# Editing a minibinder against a VapC toxin

The target is a VapC family toxin from a type II toxin-antitoxin system of a Euryarchaeota archaeon.

Target sequence: MSEEEAIEGGRLERIYLDTCVWCRLFDELDHERIMEEFRAIVRILDKARMGRLVIVKSEVLFYEISRMTGDERDTVERLIDEISDEMIRTTVKTKEVMEDLVSECGLNPVDALHIALAIEHDVDLFLTTDSEILNKRDCIEHYGVDVKNPVEYGAGIDGC

The site is largely helical, spanning parts of target residues 25–49 and 71–83, with both nonpolar and charged side chains.

Starting 64-residue binder: NKEEKSINRFLPEFFLGLLRAKFNGDPEAIEEYIEKFEEKASKQPPYLAEKFEKYLKIFKEILD

Computed backbone of the complex, before any changes:
């Protein structure tokens, strides 16, 4: 397994946080599950700020956030820019992958667009709190991106 | 609701500021943000003060 060992030793894991993950930071903490997700997300952001992993940002992510009407919109945008230096952008290939995810995995188009971006740009891990996406992870993962809830990542996948 | 709007505006900016203080390795700034949070919480109605206490507990766990 020499190629994958060399890649892991030479590069940081690249992670795409879904819109719902970013917004969780500003949700009310009135259920234990939401509190656990909040803690996990903050730890992930902390690791990114320490240079231990890479969080990507995207045109689709900013588009969704720009349509929000809450007071937290501007703060969410600033947080994303402070955490991430890598913007990924759609191409014609992104649309082809998105359409395939809709037809083969049953994703709604917006979710499929986020995931297609992650796939096209060789993102290692797509994090979401959306159960509809998580329920389809077996199909999505055939395309080469892992799909997890933030709690699953934070709980025990830390190899370094 | 005015109180909910105040919380929604306060928490994002507070969280961003606290995170910056942690990454800069500035324990005085961290303490200052914690004191500001506690002061804000003390001025809230009891039902909102309890929510502020939950946030504070989580932040302290993560900042260590």
């Amino acid at each position: 397994m020499s190629e994958e060992e060399a890649i892991e030793g030479g590069r940081l894991e690249r992670i795409y946080l879904d819109t719902c993950v970013w917004c969780r930071l500003f949700d009310e903490l009135d259920h234990e599950r939401i509190m656990e997700e909040f803690r996990a997300i903050v730890r992930i952001l902390d690791k990114a700020r320490m240079g231990r992993l890479v969080i990507v940002k995207s045109e689709v992510l900013f588009y969704e956030i720009s349509r929000m009407t809450g007071d937290e919109r501007d703060t969410v945008e600033r947080l994303i820019d402070e955490i991430s230096d890598e913007m990924i952008r759609t191409t014609v290939k992104t649309k082809e992958v998105m359409e395939d995810l809709v037809s083969e995995c049953g994703l709604n188009p917006v979710d499929a667009l986020h995931i297609a971006l992650a796939i096209e740009h060789d993102v290692d891990l797509f994090l979401t709190t959306d159960s509809e996406i998580l329920n389809k992870r077996d199909c999505i993962e055939h395309y080469g991106v892992d799909v997890k809830n933030p709690v699953e990542y934070g709980a025990g996948i830390d190899g370094c | 609701n005015k109180e909910e709007k105040s919380i929604n505006r306060f928490l994002p900016e507070f969280f961003l500021g606290l995170l910056r203080a942690k990454f800069n390795g500035d324990p005085e700034a961290i303490e200052e943000y914690i004191e500001k949070f506690e002061e804000k919480a003390s001025k809230q109605p009891p039902y909102l003060a309890e929510k502020f206490e939950k946030y504070l507990k989580i932040f302290k766990e993560i900042l260590d």

All structures and binding changes here are computed, with none measured in the lab. Each variant is compared with the parent sequence, the best design so far. Edited residues are the binder's, and their contacts are the target's. The starting design cannot be confidently placed on the target.

## K54E

Q: What does reversing a charge in helix 3 do, with no contacts established for K54?

A: Predicted affinity is essentially unchanged. The placement stays uncertain, and the edit is not kept.

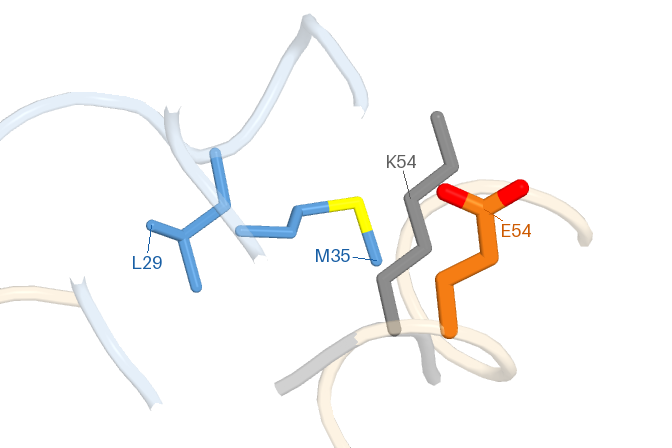
K54E near target L29 and M35, with the old side chain gray, the new one orange and target residues blue. Only one of the repeated predictions is pictured each time, with dashes for its possible hydrogen bonds; the discussion ignores those that don't recur across predictions.

## K5S and I62R

Q: Neither K5 in helix 1 nor I62 in helix 3 has a known partner. How do serine and arginine fare?

A: The variant is expected to be a weaker binder. It has no reliable pose either, so contacts offer no explanation.

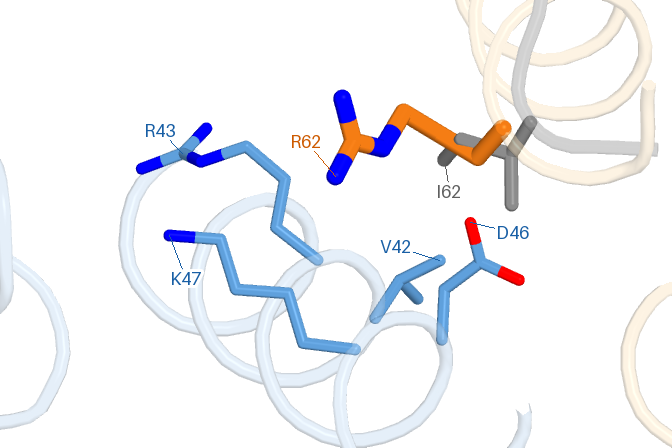
I62R near target V42, R43, D46 and K47, with the old binder overlaid on the new pose.

## F15K and I62E

Q: What if F15 in helix 1 and I62, both without established contacts, become charged?

A: Predicted affinity rises sharply, and this becomes the parent sequence. A confident pose emerges: K15 lies against target F26 and hydrogen-bonds to its backbone, while E62 meets R39 and V42 and forms a salt bridge with R43. Glutamate plausibly suits these arginines, though the edits' contributions cannot be separated.

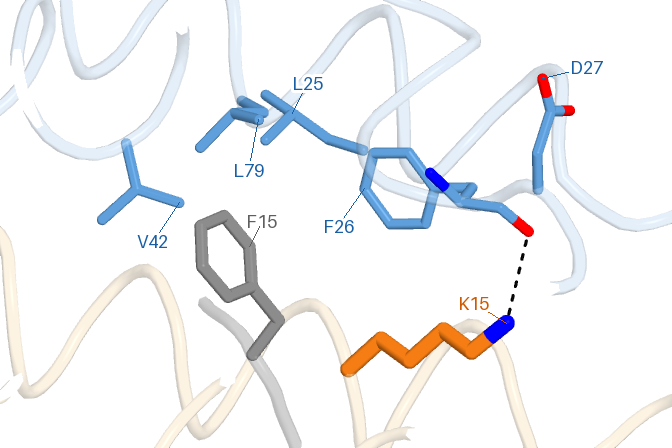
F15K with target L25, F26, D27, V42 and L79.

## K15R and F23M

Q: In helix 1, K15 engages target F26 and F23 touches I83. Can arginine and methionine stand in?

A: The pair is predicted to destabilize the complex greatly, and the pose becomes unreliable. Arginine's broader tip or the missing aromatic ring could be responsible.

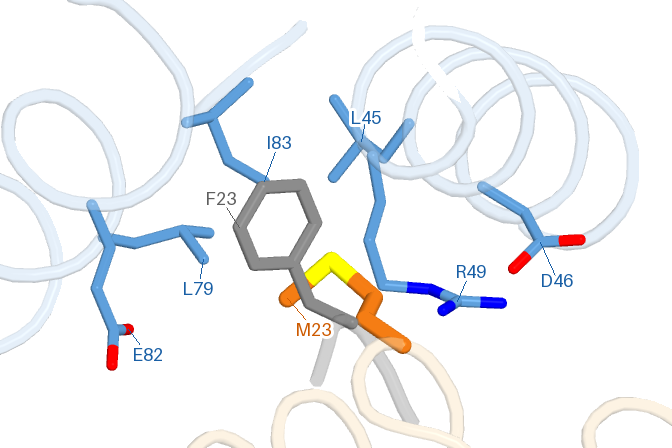
F23M with target L45, D46, R49, L79, E82 and I83.

## L16K and Y55K

Q: L16 in helix 1 nestles among target F26, T75, R78 and L79. Y55 in helix 3 contacts L29 and F38 and hydrogen-bonds to the L25 backbone. What if both become lysine?

A: Predicted affinity falls steeply, leaving no dependable pose. Burying a charge at position 16, beside target R78, is a plausible cost, but neither edit is tested alone.

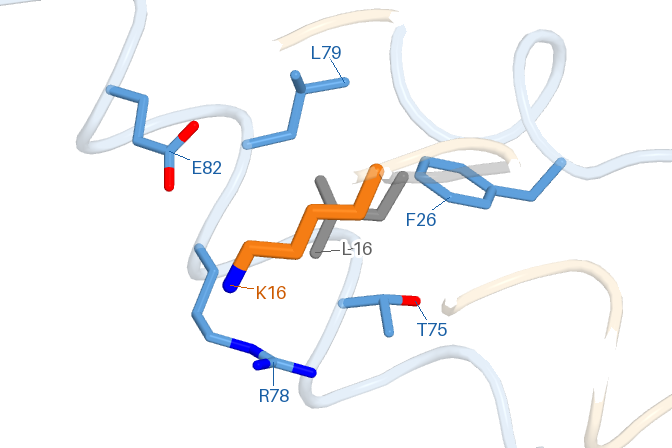
L16K with target F26, T75, R78, L79 and E82, the variant overlaid on the earlier pose.

## I58Y

Q: I58 in helix 3 rests on target L29, M35, F38 and R39. How does tyrosine compare?

A: A weaker binder is expected. Y58 retains only L29 and M35, suggesting that its long, rigid ring fits this patch less well.

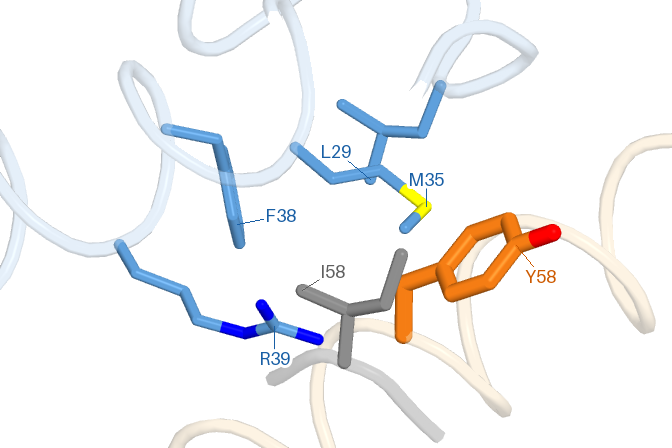
I58Y with target L29, M35, F38 and R39.

## N8M

Q: N8 in helix 1 makes no lasting target contact. What does methionine do here?

A: Predicted affinity falls. M8 merely grazes E28, an unpromising partner for a nonpolar chain, though so faint a contact explains little.

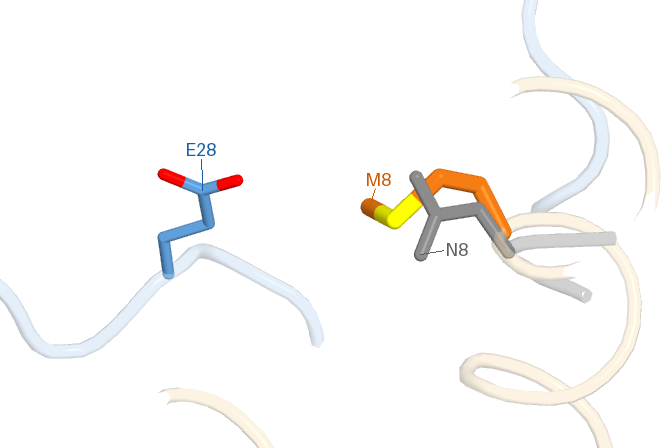
N8M with target E28.

## K15W

Q: K15 contacts both target F26 and its backbone. What happens with tryptophan?

A: This variant is expected to be a much weaker binder and cannot be placed reliably. The bulky ring probably cannot reproduce lysine's flexible reach to the backbone.

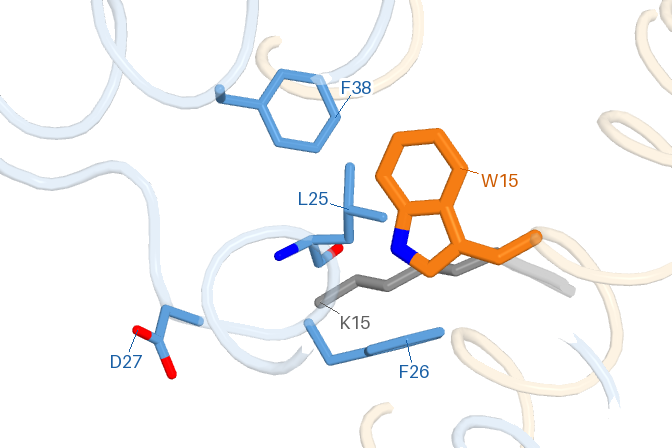
K15W with target L25, F26, D27 and F38.

## K22H and Y55N

Q: K22 in helix 1 touches target V42 and forms a salt bridge with D46, while Y55 engages L25, L29 and F38. How do histidine and asparagine fare?

A: The edits are predicted to stabilize the complex, and both enter the parent sequence. H22 keeps V42 and hydrogen-bonds to D46, while N55 only brushes E28. Binder F59 gains F38 and binder E62 gains L29 and M35, although some other contacts lapse. Helix 3 may resettle without the tyrosine, but neither edit can claim the gain alone.

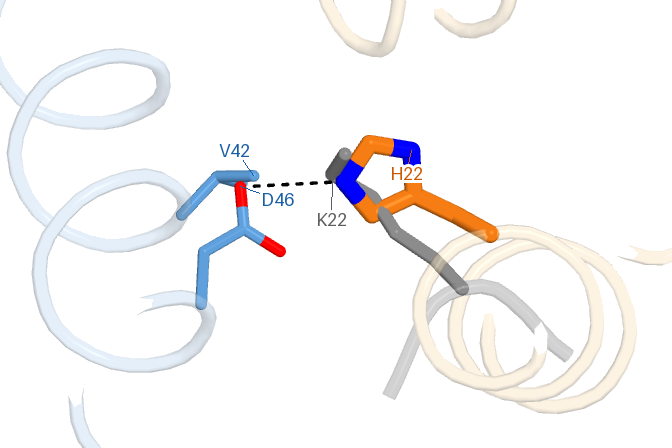
K22H with target V42 and D46.

## L19Q

Q: L19 in helix 1 leans on target F26. Does a polar residue of similar size serve?

A: Predicted affinity drops sharply, and confidence in the pose is lost. Glutamine's amide likely finds no hydrogen-bond partner against this nonpolar surface.

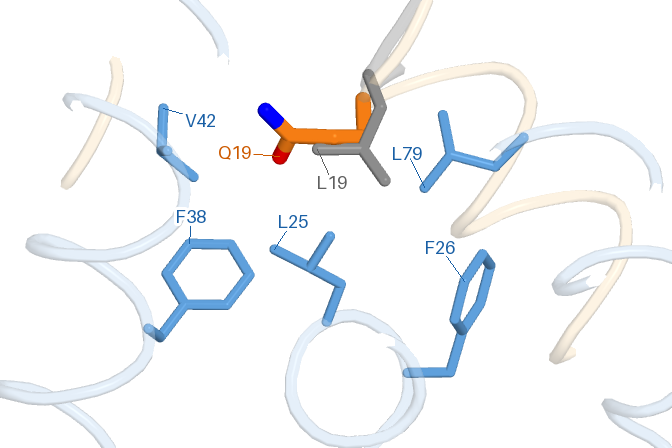
L19Q with target L25, F26, F38, V42 and L79, the variant overlaid on the earlier pose.

## P12T and E62M

Q: P12 in helix 1 touches target D71, E72 and T75. E62 lies along L29, M35 and F38, now pairing with R39. What do threonine and methionine bring?

A: The variant is expected to be a weaker binder. T12 keeps only E72, and M62 contacts F38 and V42 with no salt bridge. Losing proline's fit or glutamate's charge could account for this.

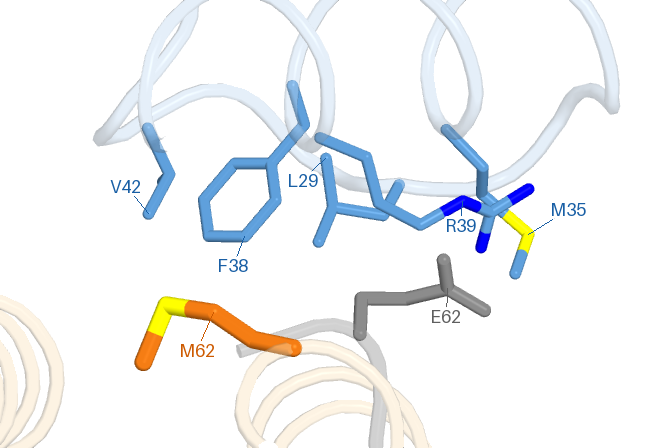
E62M with target L29, M35, F38, R39 and V42.

## P12A and L63E

Q: P12 sits against target D71, E72 and T75, and L63 in helix 3 covers F38 and V42. What about alanine and glutamate?

A: Together they are predicted to destabilize the complex severely. A12 loses D71, and E63 holds no stable contact. A charge probably suits the nonpolar patch poorly, though alanine may share the blame.

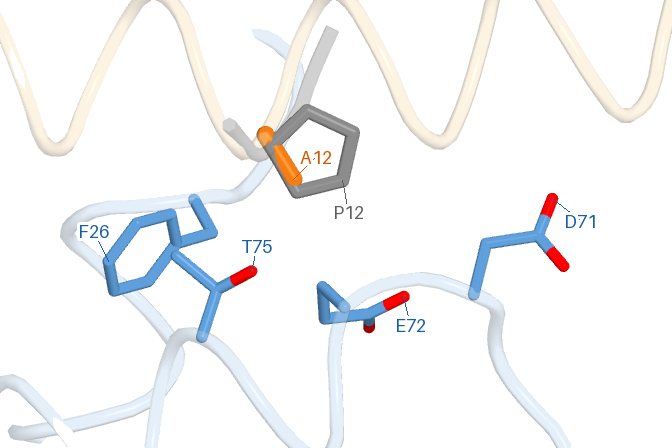
P12A with target F26, D71, E72 and T75.

## L63M

Q: Can methionine, also hydrophobic, take over from L63 on target F38 and V42?

A: Predicted affinity falls a long way. M63 keeps V42 but loses F38, and binder E62 slips off L29 and F38. Leucine's branched shape appears to matter beyond its hydrophobicity.

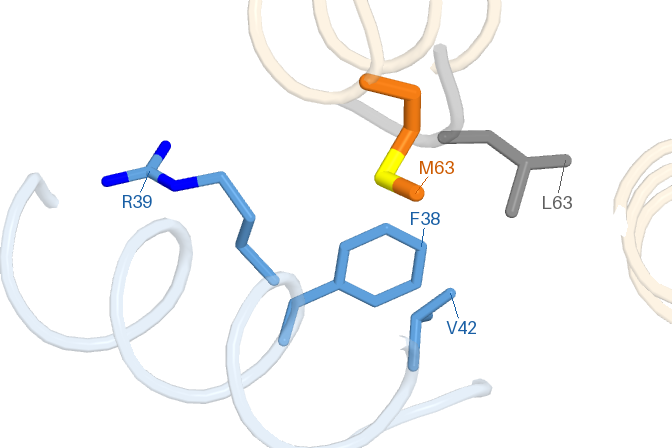
L63M with target F38, R39 and V42.

## I58V and L63H

Q: I58 now touches target L29, and L63 meets F38 and V42. What follows from valine and histidine?

A: A far weaker binder is expected. V58 reaches L29, M35 and F38, but H63 has no persistent partner. Leucine's removal is the likelier cause, given L63M.

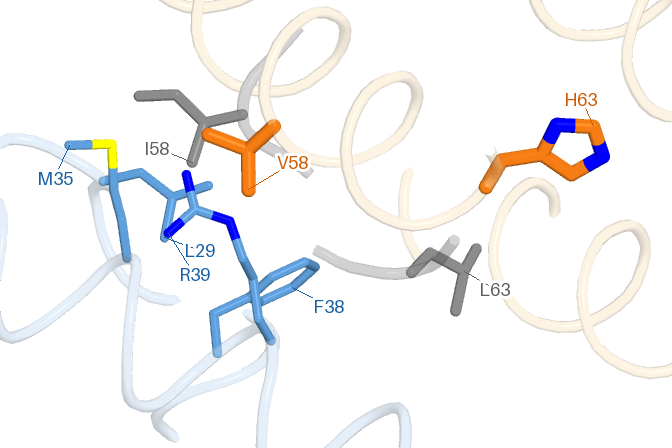
I58V and L63H with target L29, M35, F38 and R39, the old binder overlaid on the new pose.

## L19N and L63F

Q: L19 contacts target F26, and L63 contacts F38 and V42. How does a polar residue at 19 combine with an aromatic one at 63?

A: Predicted affinity plunges, and no trustworthy pose remains. Both leucines have proved sensitive to single edits, so either replacement might suffice.

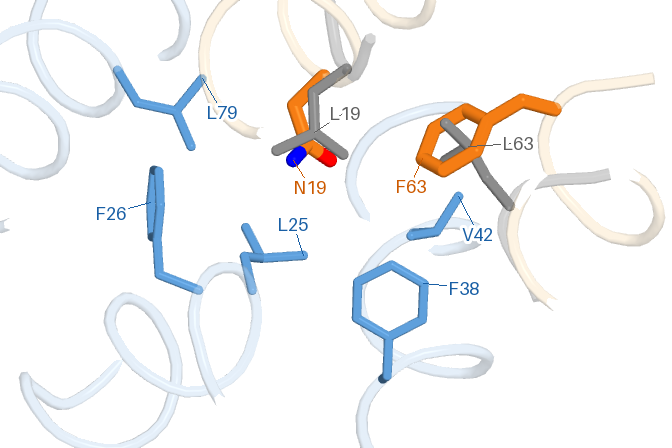
L19N and L63F with target L25, F26, F38, V42 and L79.

## N55K

Q: N55 in helix 3 only skims target E28. What does lysine do?

A: The variant is expected to be a stronger binder and becomes the parent sequence. K55 lies along E28 and forms a salt bridge with it, apparently outweighing the contacts lost by binder K15 with the D27 backbone and binder I58 with L29. This points to L16K as the trouble in the earlier lysine pair, although that parent sequence differed.

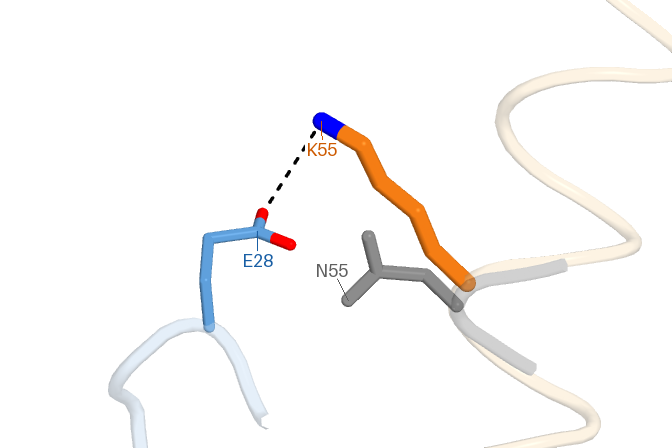
N55K with target E28.

## F23E and P45S

Q: F23 now contacts target L45, D46, R49 and I83, while binder loop residue P45 has no regular partner. What do glutamate and serine do?

A: They are predicted to destabilize the complex heavily, and the pose turns uncertain. Glutamate would replace a broad ring with a charge near target D46, a likely penalty, though a looser loop may contribute.

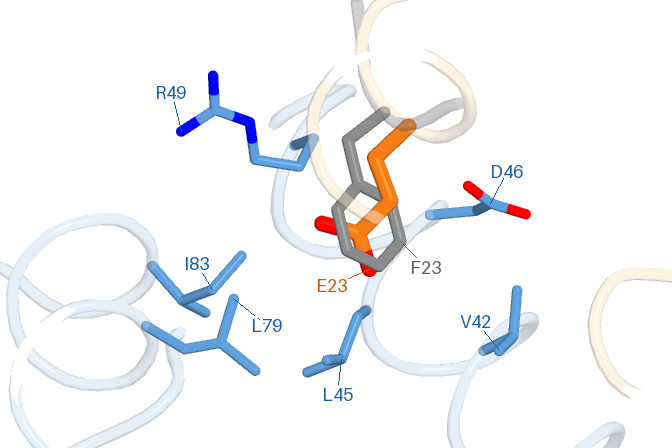
F23E with target V42, L45, D46, R49, L79 and I83, the variant overlaid on the earlier pose.

## What the target wants from a binder

The best design carries F15K, K22H, Y55K and I62E. It has a confidently modelled interface and is expected to be a much stronger binder than the start.

Final sequence: NKEEKSINRFLPEFKLGLLRAHFNGDPEAIEEYIEKFEEKASKQPPYLAEKFEKKLKIFKEELD

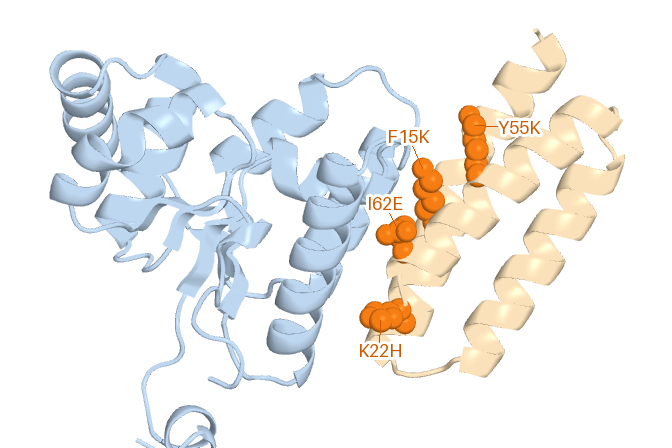
The final complex, with the target pale blue, the binder pale orange and side chains changed from the start as orange spheres.

The predictions favor a nonpolar core on binder helices 1 and 3: L16 and L19 against target F26, F23 by L45 and I83, F59 on F38, and L63 on F38 and V42. Evidence is most direct for the leucines at 19 and 63. Binder P12 fits beside target D71, E72 and T75.

Around this core, they favor matched polar groups: binder K15 to the target's F26 backbone, H22 to D46, K55 to E28 and E62 to R39. Binder E13 and R20, never edited, pair with target R78 and E82.

The predictions argue against polar or charged residues in the core, bulky rings at binder positions 15 and 58, methionine at 8, and even a conservative swap of leucine for methionine at 63.